# Nanobody mutations at the surface of a Leptospira protein

The target is an immunity protein 63 domain-containing protein from Leptospira, possibly a single domain of it. The binder is a 121-residue nanobody, numbered sequentially rather than by an antibody scheme.

Target sequence: MKPNTIISQVKKKLQELNVSISISSNLEEEGLCVDKDFWGYYHFKYIERGKASTDRKTKDPNDIFYWLYQSATFENACKYELIHRIEKQDFRRILFEKQLSLLKSIGIEYYERRKKEISDTLVNYPYSDSV

Starting binder: QVQLQESGGGLVQAGGSLRLSCAASGRTFSIYLMGWFRQAPGTEREFVAAISWISGNTYYADSVKGRFTISIDKAKNTVYLQMNSLKPEDTAVYYCAAVDDGSSDAFKFYWGQGTQVTVSS

Predicted starting complex, target first:
């Protein structure tokens, strides 16, 4: 599957949920980028001058769909938390709940994958209210 | 581990303009989002504007849309809030805020000390 096909499908789905994403398949654009190399690996990258780039690679386009949905819903959930902030509560409580709700609307597989990632994070970085 | 320093507050006539700045220092390489909140006496701190370091997307509270513009200078780790068409209702202490992704889902939230904005009628 071509990167632009994946990007188009993700943008269409996120637009239905009123969630923005800024992404391209053009390596010269700053920001989130999906590209496919000579060997057929997909690359999920963040392009920024002077910062370490994230470069995840996979042959499975389902990983690219997940990473794009996760990235976009995470930012939207951050915005949601800023507006609905509860003082003296760990901000990740509202953020994670909102992201999981959005991902569930996109697909149960994305919700379940993210829920596991969050659970693993909380083992090492438990919620801490009043900070 | 991230320190935020606001500047640019002051007294201005209604209809006037101010530009706030917030410089981030310390371990700034993982800043995910920066923004502004404000608090008037006797109220809770309320969201004003935010900008994503990752996407460049901007977010505004309804009360400031069309009047305020948030922007960043990544090279200086600085966020700006251009406030135009100021009203007495905009009088508040303005706080800079940052969300640090901590290289994982262990995000932290940081506050500045605040800068006073007073809009006289």
């Amino acid at each position: 599957m071509k990167p632009n096909t994946i990007i188009s499908q993700v943008k269409k789905k996120l637009q239905e949920l009123n969630v923005s994403i800024s992404i391209s398949s053009n390596l010269e654009e700053e920001g989130l980028c999906v590209d496919k190399d000579f060997w057929g690996y997909y690359h999920f990258k963040y392009i920024e001058r002077g910062k370490a780039s994230t470069d995840r690679k996979t042959k499975d386009p389902n990983d690219i769909f997940y990473w794009l949905y996760q990235s976009a819903t995470f930012e939207n959930a951050c915005k949601y938390e800023l507006i609905h902030r509860i003082e003296k509560q760990d901000f990740r409580r509202i953020l994670f709940e909102k992201q999981l709700s959005l991902l569930k609307s996109i697909g149960i597989e994305y919700y379940e994958r993210r829920k596991k990632e969050i659970s693993d994070t909380l083992v090492n970085y438990p919620y801490s209210d009043s900070v | 581990q991230v320190q935020l320093q606001e500047s640019g507050g002051g007294l201005v006539q209604a209809g006037g303009s101010l530009r706030l700045s917030c410089a981030a220092s310390g371990r700034t390489f993982s800043i995910y989002l920066m923004g502004w909140f404000r608090q008037a006496p006797g109220t809770e701190r309320e969201f004003v504007a935010a900008i994503s370091w990752i996407s460049g997307n901007t977010y505004y509270a309804d009360s400031v849309k069309g009047r305020f513009t948030i922007s960043i200078d990544k090279a200086k780790n600085t966020v700006y809030l251009q406030m135009n068409s100021l009203k007495p209702e905009d009088t508040a202490v303005y706080y800079c805020a940052a969300v640090d992704d901590g290289s994982s889902d262990a995000f932290k939230f940081y506050w500045g000390q605040g800068t006073q904005v007073t809009v006289s009628s």

The site centres on a helical stretch of the target bearing F74, E75, C78, K79, L82 and I83. Target R85, F91 and Y125 extend it, as does a strand carrying Y46. Every structure and binding outcome here is a prediction from a model of the interface, and none is measured.

Each mutant is made from, and compared with, the best design so far, called the template. Mutated positions belong to the binder, and their contact partners to the target.

## CDR2, CDR3 and the target's aromatic residues

The first mutant changes I to R at position 54 and F to D at position 107. I54 rests on target Y46, and F107 on F74, F91 and R92. The pair is predicted to leave the binder holding the target far less tightly. No reliable complex emerges. A carboxylate is plausibly costly among aromatic rings, although the two mutations are not tested separately.

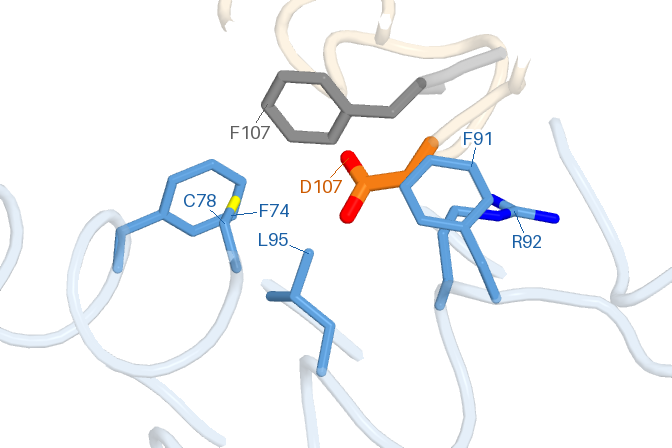
F to D at position 107, laid onto the template's pose near target F74, F91 and R92, with the old side chain gray, the new one orange and target residues blue. These views use one predicted model apiece and draw its polar contacts as dashes; a bond that most other predictions lack is treated as absent in the text.

Next come V to L at position 99, which contacts target F91, and D to T at position 105, which grazes T121. Their computed effect is to strengthen binding. L99 keeps F91, while T105 settles against Y125. A larger aliphatic group and one less charge may suit this aromatic surface. Both mutations enter the template.

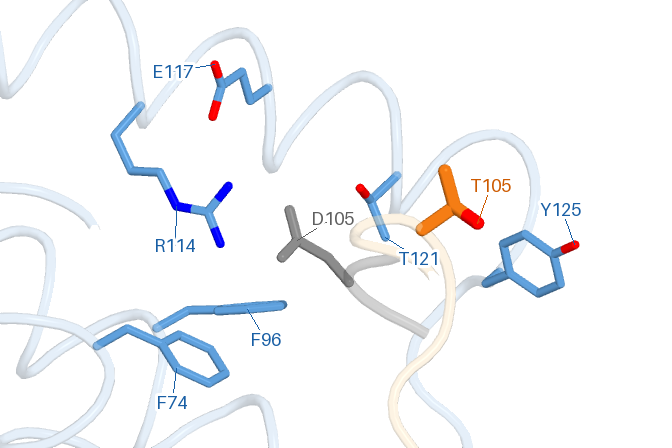
D to T at position 105, near target F96, T121 and Y125.

## The central helix and its neighbours

Four mutations follow: L to G at position 33, A to G at 50, S to V at 52 and Y to V at 59. L33 and, marginally, A50 touch target L82. S52 and Y59 hydrogen-bond to E75, and Y59 also lies against K79. Bearing these substitutions, the binder is expected to bind far less strongly. Its placement becomes uncertain, perhaps because it sheds both nonpolar bulk and hydroxyl partners for E75.

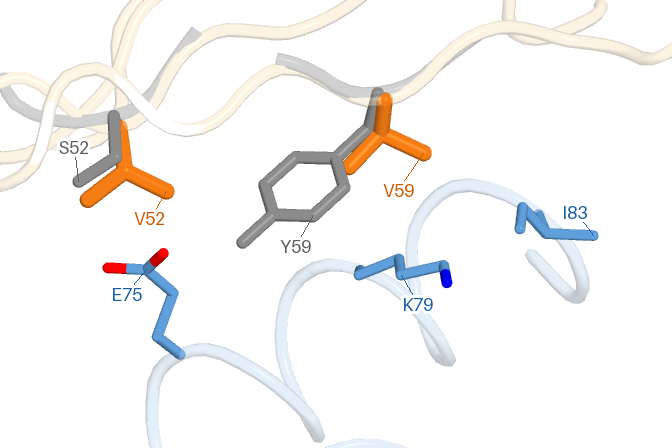
Y to V at position 59 and S to V at 52, overlaid on the template's pose near target E75, K79 and I83.

Another mutant changes L to P at position 99, against target F91, and S to N at 104, which has no stable partner. The model suggests that affinity ends up much lower. P99 still meets F91, N104 brushes Y125 and some packing appears elsewhere, but binder I54 loses its backbone hydrogen bond to target Y46. Proline may distort CDR3 and shift how the binder sits.

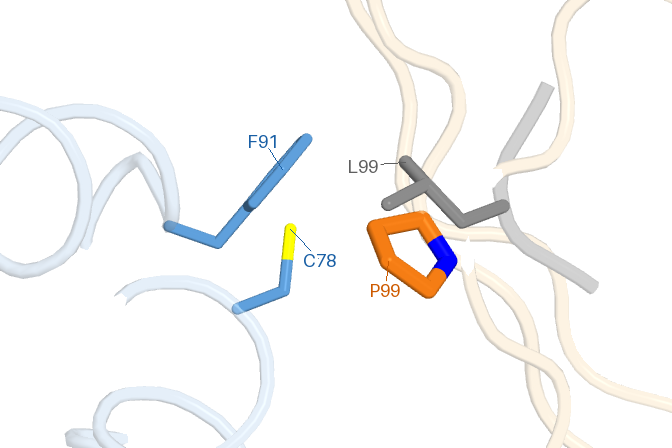
L to P at position 99, beside target C78 and F91.

The next combines Y to N at position 32, A to H at 50, Y to P at 59 and L to V at 99. Y32 contacts target F74 and E75, A50 grazes L82, Y59 engages E75 and K79, and L99 meets F91. In the prediction, this set leaves the binder attached far less tightly. No dependable pose results. Losing two aromatic rings, or placing proline in a likely strand, could be responsible.

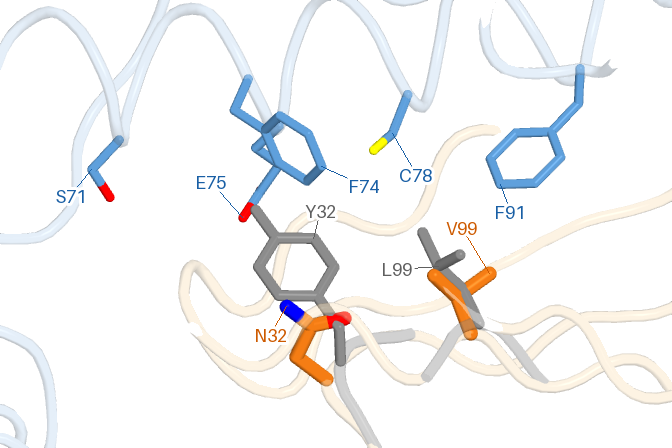
Y to N at position 32 and L to V at 99, overlaid on the template's pose near target F74, E75 and F91.

A further mutant changes Y to F at position 32, S to K at 52, W to F at 53 and S to N at 55. Y32 lies on target F74 and E75, both serines hydrogen-bond to E75, and W53 has a backbone hydrogen bond with Y46. What these mutations do to predicted binding is weaken it greatly. F32 adds C78, K52 forms a salt bridge with E75, and N55 bonds to E75 too. However, binder positions 53, 54 and 74 all lose hydrogen bonds to target Y46, which may outweigh the new charge pair.

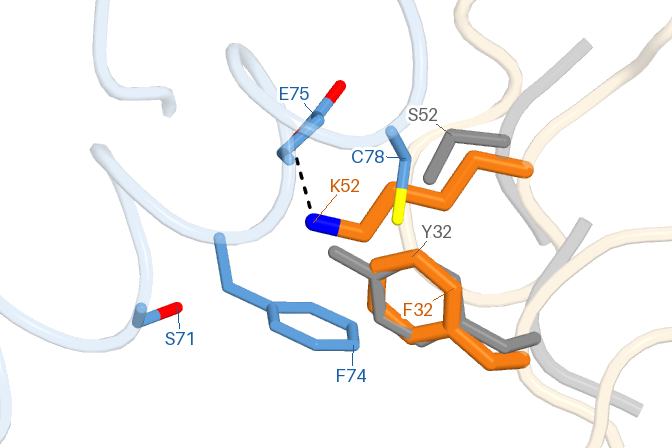
Y to F at position 32 and S to K at 52, near target F74, E75 and C78.

## Both flanks of the helix

The next set is S to N at position 55, Y to Q at 59, F to L at 107 and F to E at 109. S55 and Y59 bond to target E75, F107 contacts F74, F91 and F96, and F109 contacts L82, R85 and F91. So substituted, the binder is predicted to bind much less strongly. The model cannot place it reliably, plausibly because three rings disappear and a charge arrives beside L82 and F91.

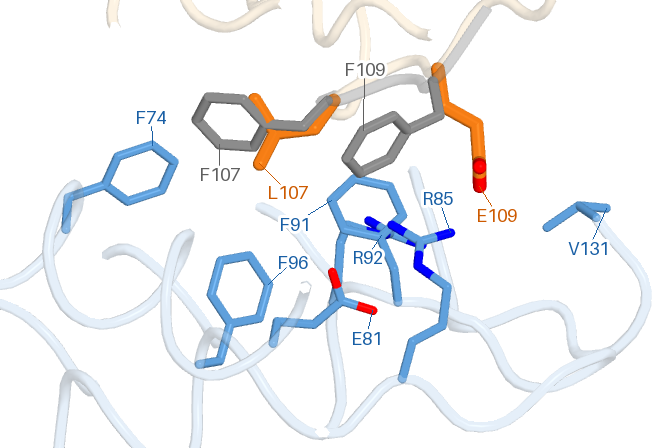
F to L at position 107 and F to E at 109, overlaid on the template's pose near target F74, R85, F91 and F96.

Another mutant carries S to F at position 52, I to R at 54, D to L at 101 and F to Y at 109. S52 bonds to target E75, I54 engages Y46, D101 has no steady partner, and F109 touches L82, R85 and F91. The model suggests that affinity is higher than before. F52 spreads over E75, C78 and K79, R54 keeps Y46 and adds a hydrogen bond to S53, L101 reaches F74, and Y109 retains R85 and F91. Broader nonpolar coverage may compensate for hydrogen bonds lost at binder positions 52, 53 and 55, though no single mutation can be credited. All four join the template.

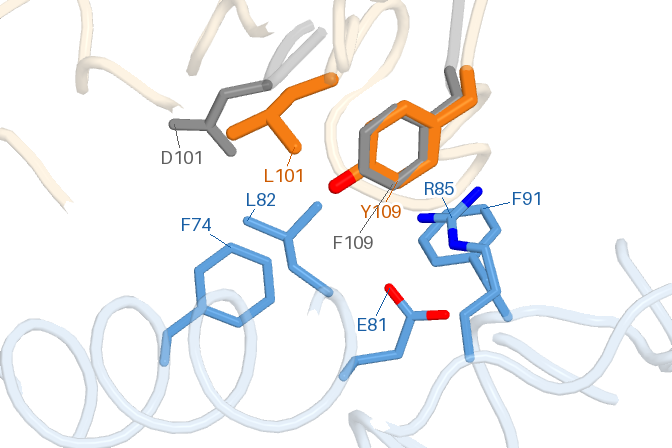
F to Y at position 109 and D to L at 101, near target F74, R85 and F91.

This template receives F to L at position 52, R to H at 54, N to R at 57 and Y to W at 109. N57 hydrogen-bonds to target S22 and E75, and the others make the contacts just described. The combination is expected to leave the binder less tightly bound. H54 bonds to E48, R57 forms a salt bridge with E75, and W109 adds L82. Yet L52 covers only E75, and binder Y59 leaves target I83, so the new polar contacts may not repay the lost packing.

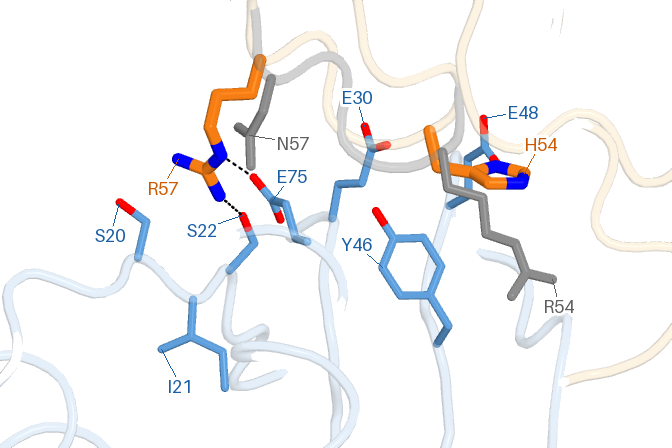
R to H at position 54 and N to R at 57, near target S22, Y46, E48 and E75.

A double mutant changes F to G at position 52, over target E75, C78 and K79, and Y to W at 109, against R85 and F91. Its modelled effect is to weaken binding. G52 hardly reaches E75, W109 trades R85 for L82, and binder Y59 again leaves target I83. Removing the ring at 52 may matter, but this mutant shares W109 with the previous one, so tryptophan could also be at fault.

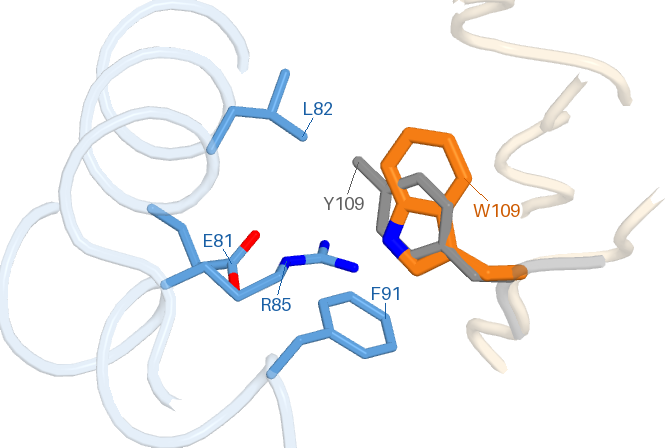
Y to W at position 109, near target L82, R85 and F91.

## The target strands and the rim

Next are A to F at position 50, R to F at 54, N to K at 57 and S to W at 103. A50 and S103 skim target L82 and Y125 respectively, R54 bonds to Y46 and S53, and N57 to S22 and E75. With these substitutions, the binder is computed to bind less strongly. F50 meets L82, K57 pairs with E75 and bonds to S20, and W103 finds no lasting partner. F54 rests on Y46 without either hydrogen bond, and binder F52 and Y59 lose some helix contact. The added bulk may disturb the fit.

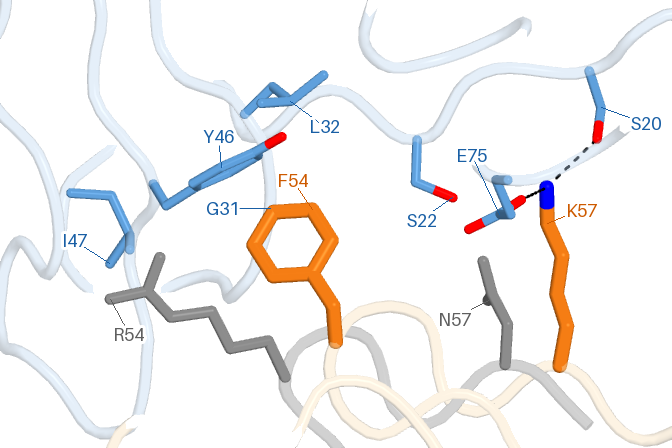
R to F at position 54 and N to K at 57, near target S20, S22, Y46 and E75.

The following mutant has R to K at position 54, S to E at 55, T to L at 105 and Y to L at 109. R54 and S55 make backbone hydrogen bonds with target Y46, T105 touches T121, and Y109 lies on R85 and F91. The model suggests that affinity falls far below the template's. No trustworthy complex forms. Repulsion between binder E55 and target E30, E48 or E75 is one possible cause, and loss of the ring at 109 another.

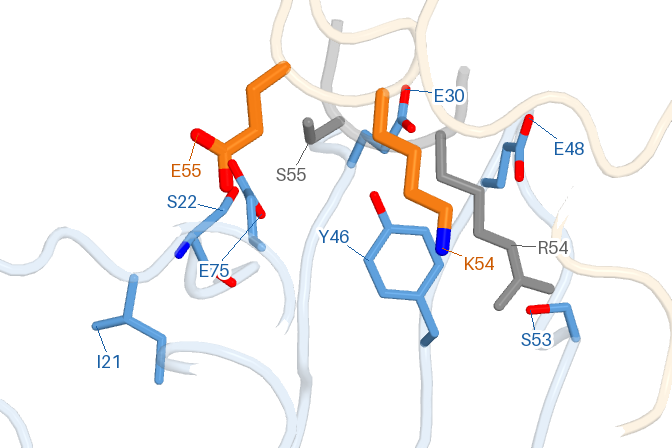
R to K at position 54 and S to E at 55, overlaid on the template's pose near target E30, Y46, E48 and E75.

## The three CDRs around the helix

Two mutations come next: Y to M at position 32, on target F74 and C78, and F to Y at 52, on E75, C78 and K79. They are predicted to leave the binder much more loosely bound. M32 keeps its partners and adds E75, Y52 hydrogen-bonds to the backbone of E75 and K79, and binder Y59 slips off target I83. These contacts do not readily explain so large a drop.

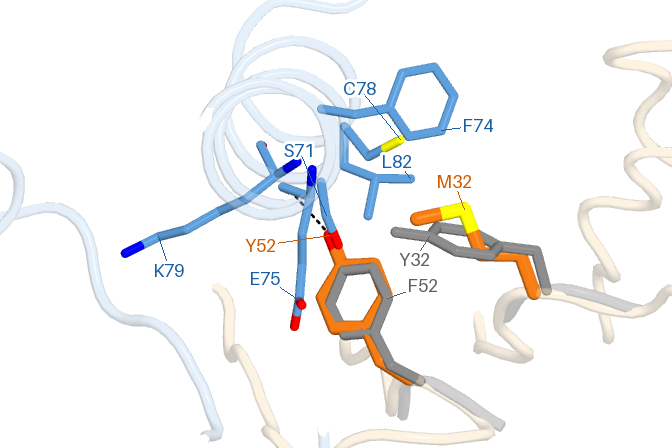
F to Y at position 52 and Y to M at 32, near target F74, E75, C78 and K79.

Another pair is L to F at position 33, which grazes target C78, and Y to D at 59, which spans K79 and I83. What this does to computed binding is weaken it. F33 gains packing against C78 and L82, while D59 contacts only K79. A short acid seems a poor substitute for the ring, even beside a lysine, though F33 may contribute.

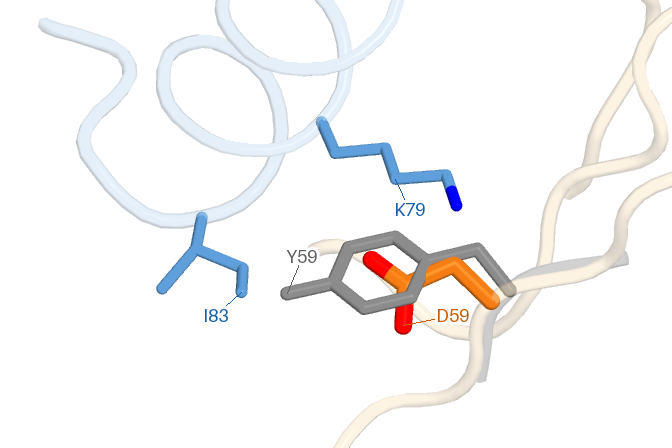
Y to D at position 59, beside target K79 and I83.

A broader mutant changes F to N at position 52, R to I at 54, T to G at 105 and F to Y at 107. F52 covers the target helix, R54 engages Y46 and S53, T105 touches T121, and F107 contacts F74, R92 and F96. Bearing these substitutions, the binder has about the same predicted strength, and the template stays. N52 hydrogen-bonds to E75, as do binder S55 and Y59, while Y107 adds F91 and a hydrogen bond to R114. These gains may offset reduced packing at 52 and 105 and the bonds lost at 54.

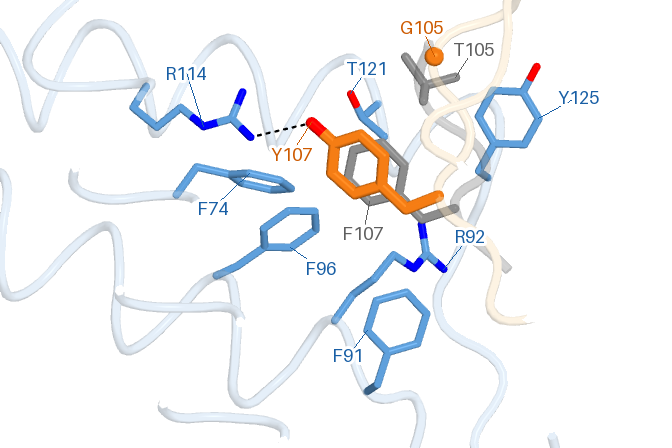
F to Y at position 107 and T to G at 105, near target F91, R114 and T121.

The template also receives L to A at position 33, F to Y at 52, R to Y at 54 and L to R at 99. L33 skims target C78, F52 covers E75, C78 and K79, R54 engages Y46 and S53, and L99 meets F91. The model suggests that affinity is left far lower. The binder has no well-defined placement. A charge buried near F91 may be costly, and Y52 again accompanies a large loss.

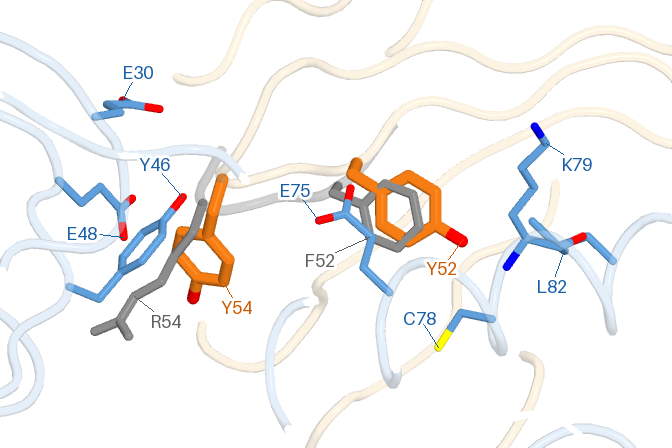
R to Y at position 54 and F to Y at 52, overlaid on the template's pose near target Y46, E75 and K79.

## The whole interface

The best design carries V to L at position 99 and D to T at 105, followed by S to F at 52, I to R at 54, D to L at 101 and F to Y at 109. It is predicted to bind far better than the starting binder, with a confidently modelled interface.

Final binder: QVQLQESGGGLVQAGGSLRLSCAASGRTFSIYLMGWFRQAPGTEREFVAAIFWRSGNTYYADSVKGRFTISIDKAKNTVYLQMNSLKPEDTAVYYCAALDLGSSTAFKYYWGQGTQVTVSS

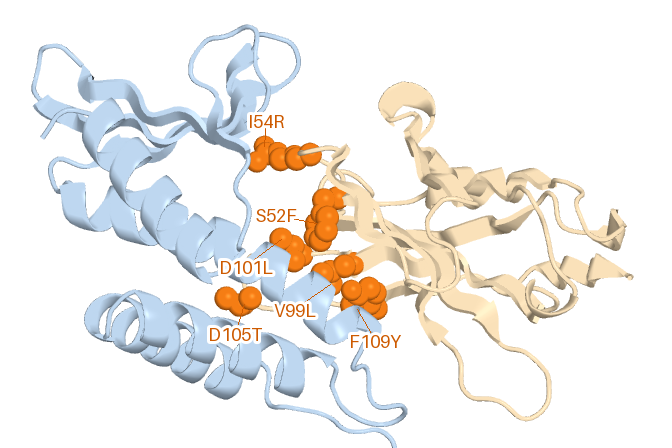
The final complex, with the target pale blue, the binder pale orange and side chains that differ from the start as orange spheres.

Because mutations always come in groups, preferences at single positions are inferences. The predictions favor broad nonpolar coverage of the target helix by binder Y32, F52 and Y59, supported by framework F37 and F47 around target L82. In CDR3 they favor leucines at 99 and 101 against target F91 and F74, a small uncharged residue at 105, and phenylalanine or tyrosine at 107 and 109. CDR2 supplies hydrogen bonds, from R54 and S55 to target Y46, from R54 to S53, and from N57 to S22 and E75. Asparagine at 52, bonding to target E75, is tolerated in one combination.

The predictions disfavor mutants that put charge at binder positions 99, 107 or 109, proline at 59 or 99, an acid at 55, tyrosine at 52 or tryptophan at 109, as well as those replacing Y32 or Y59. New salt bridges to target E75 never accompany a predicted gain, so preserving the packing and the hydrogen bonds to Y46 appears more useful than adding charge pairs.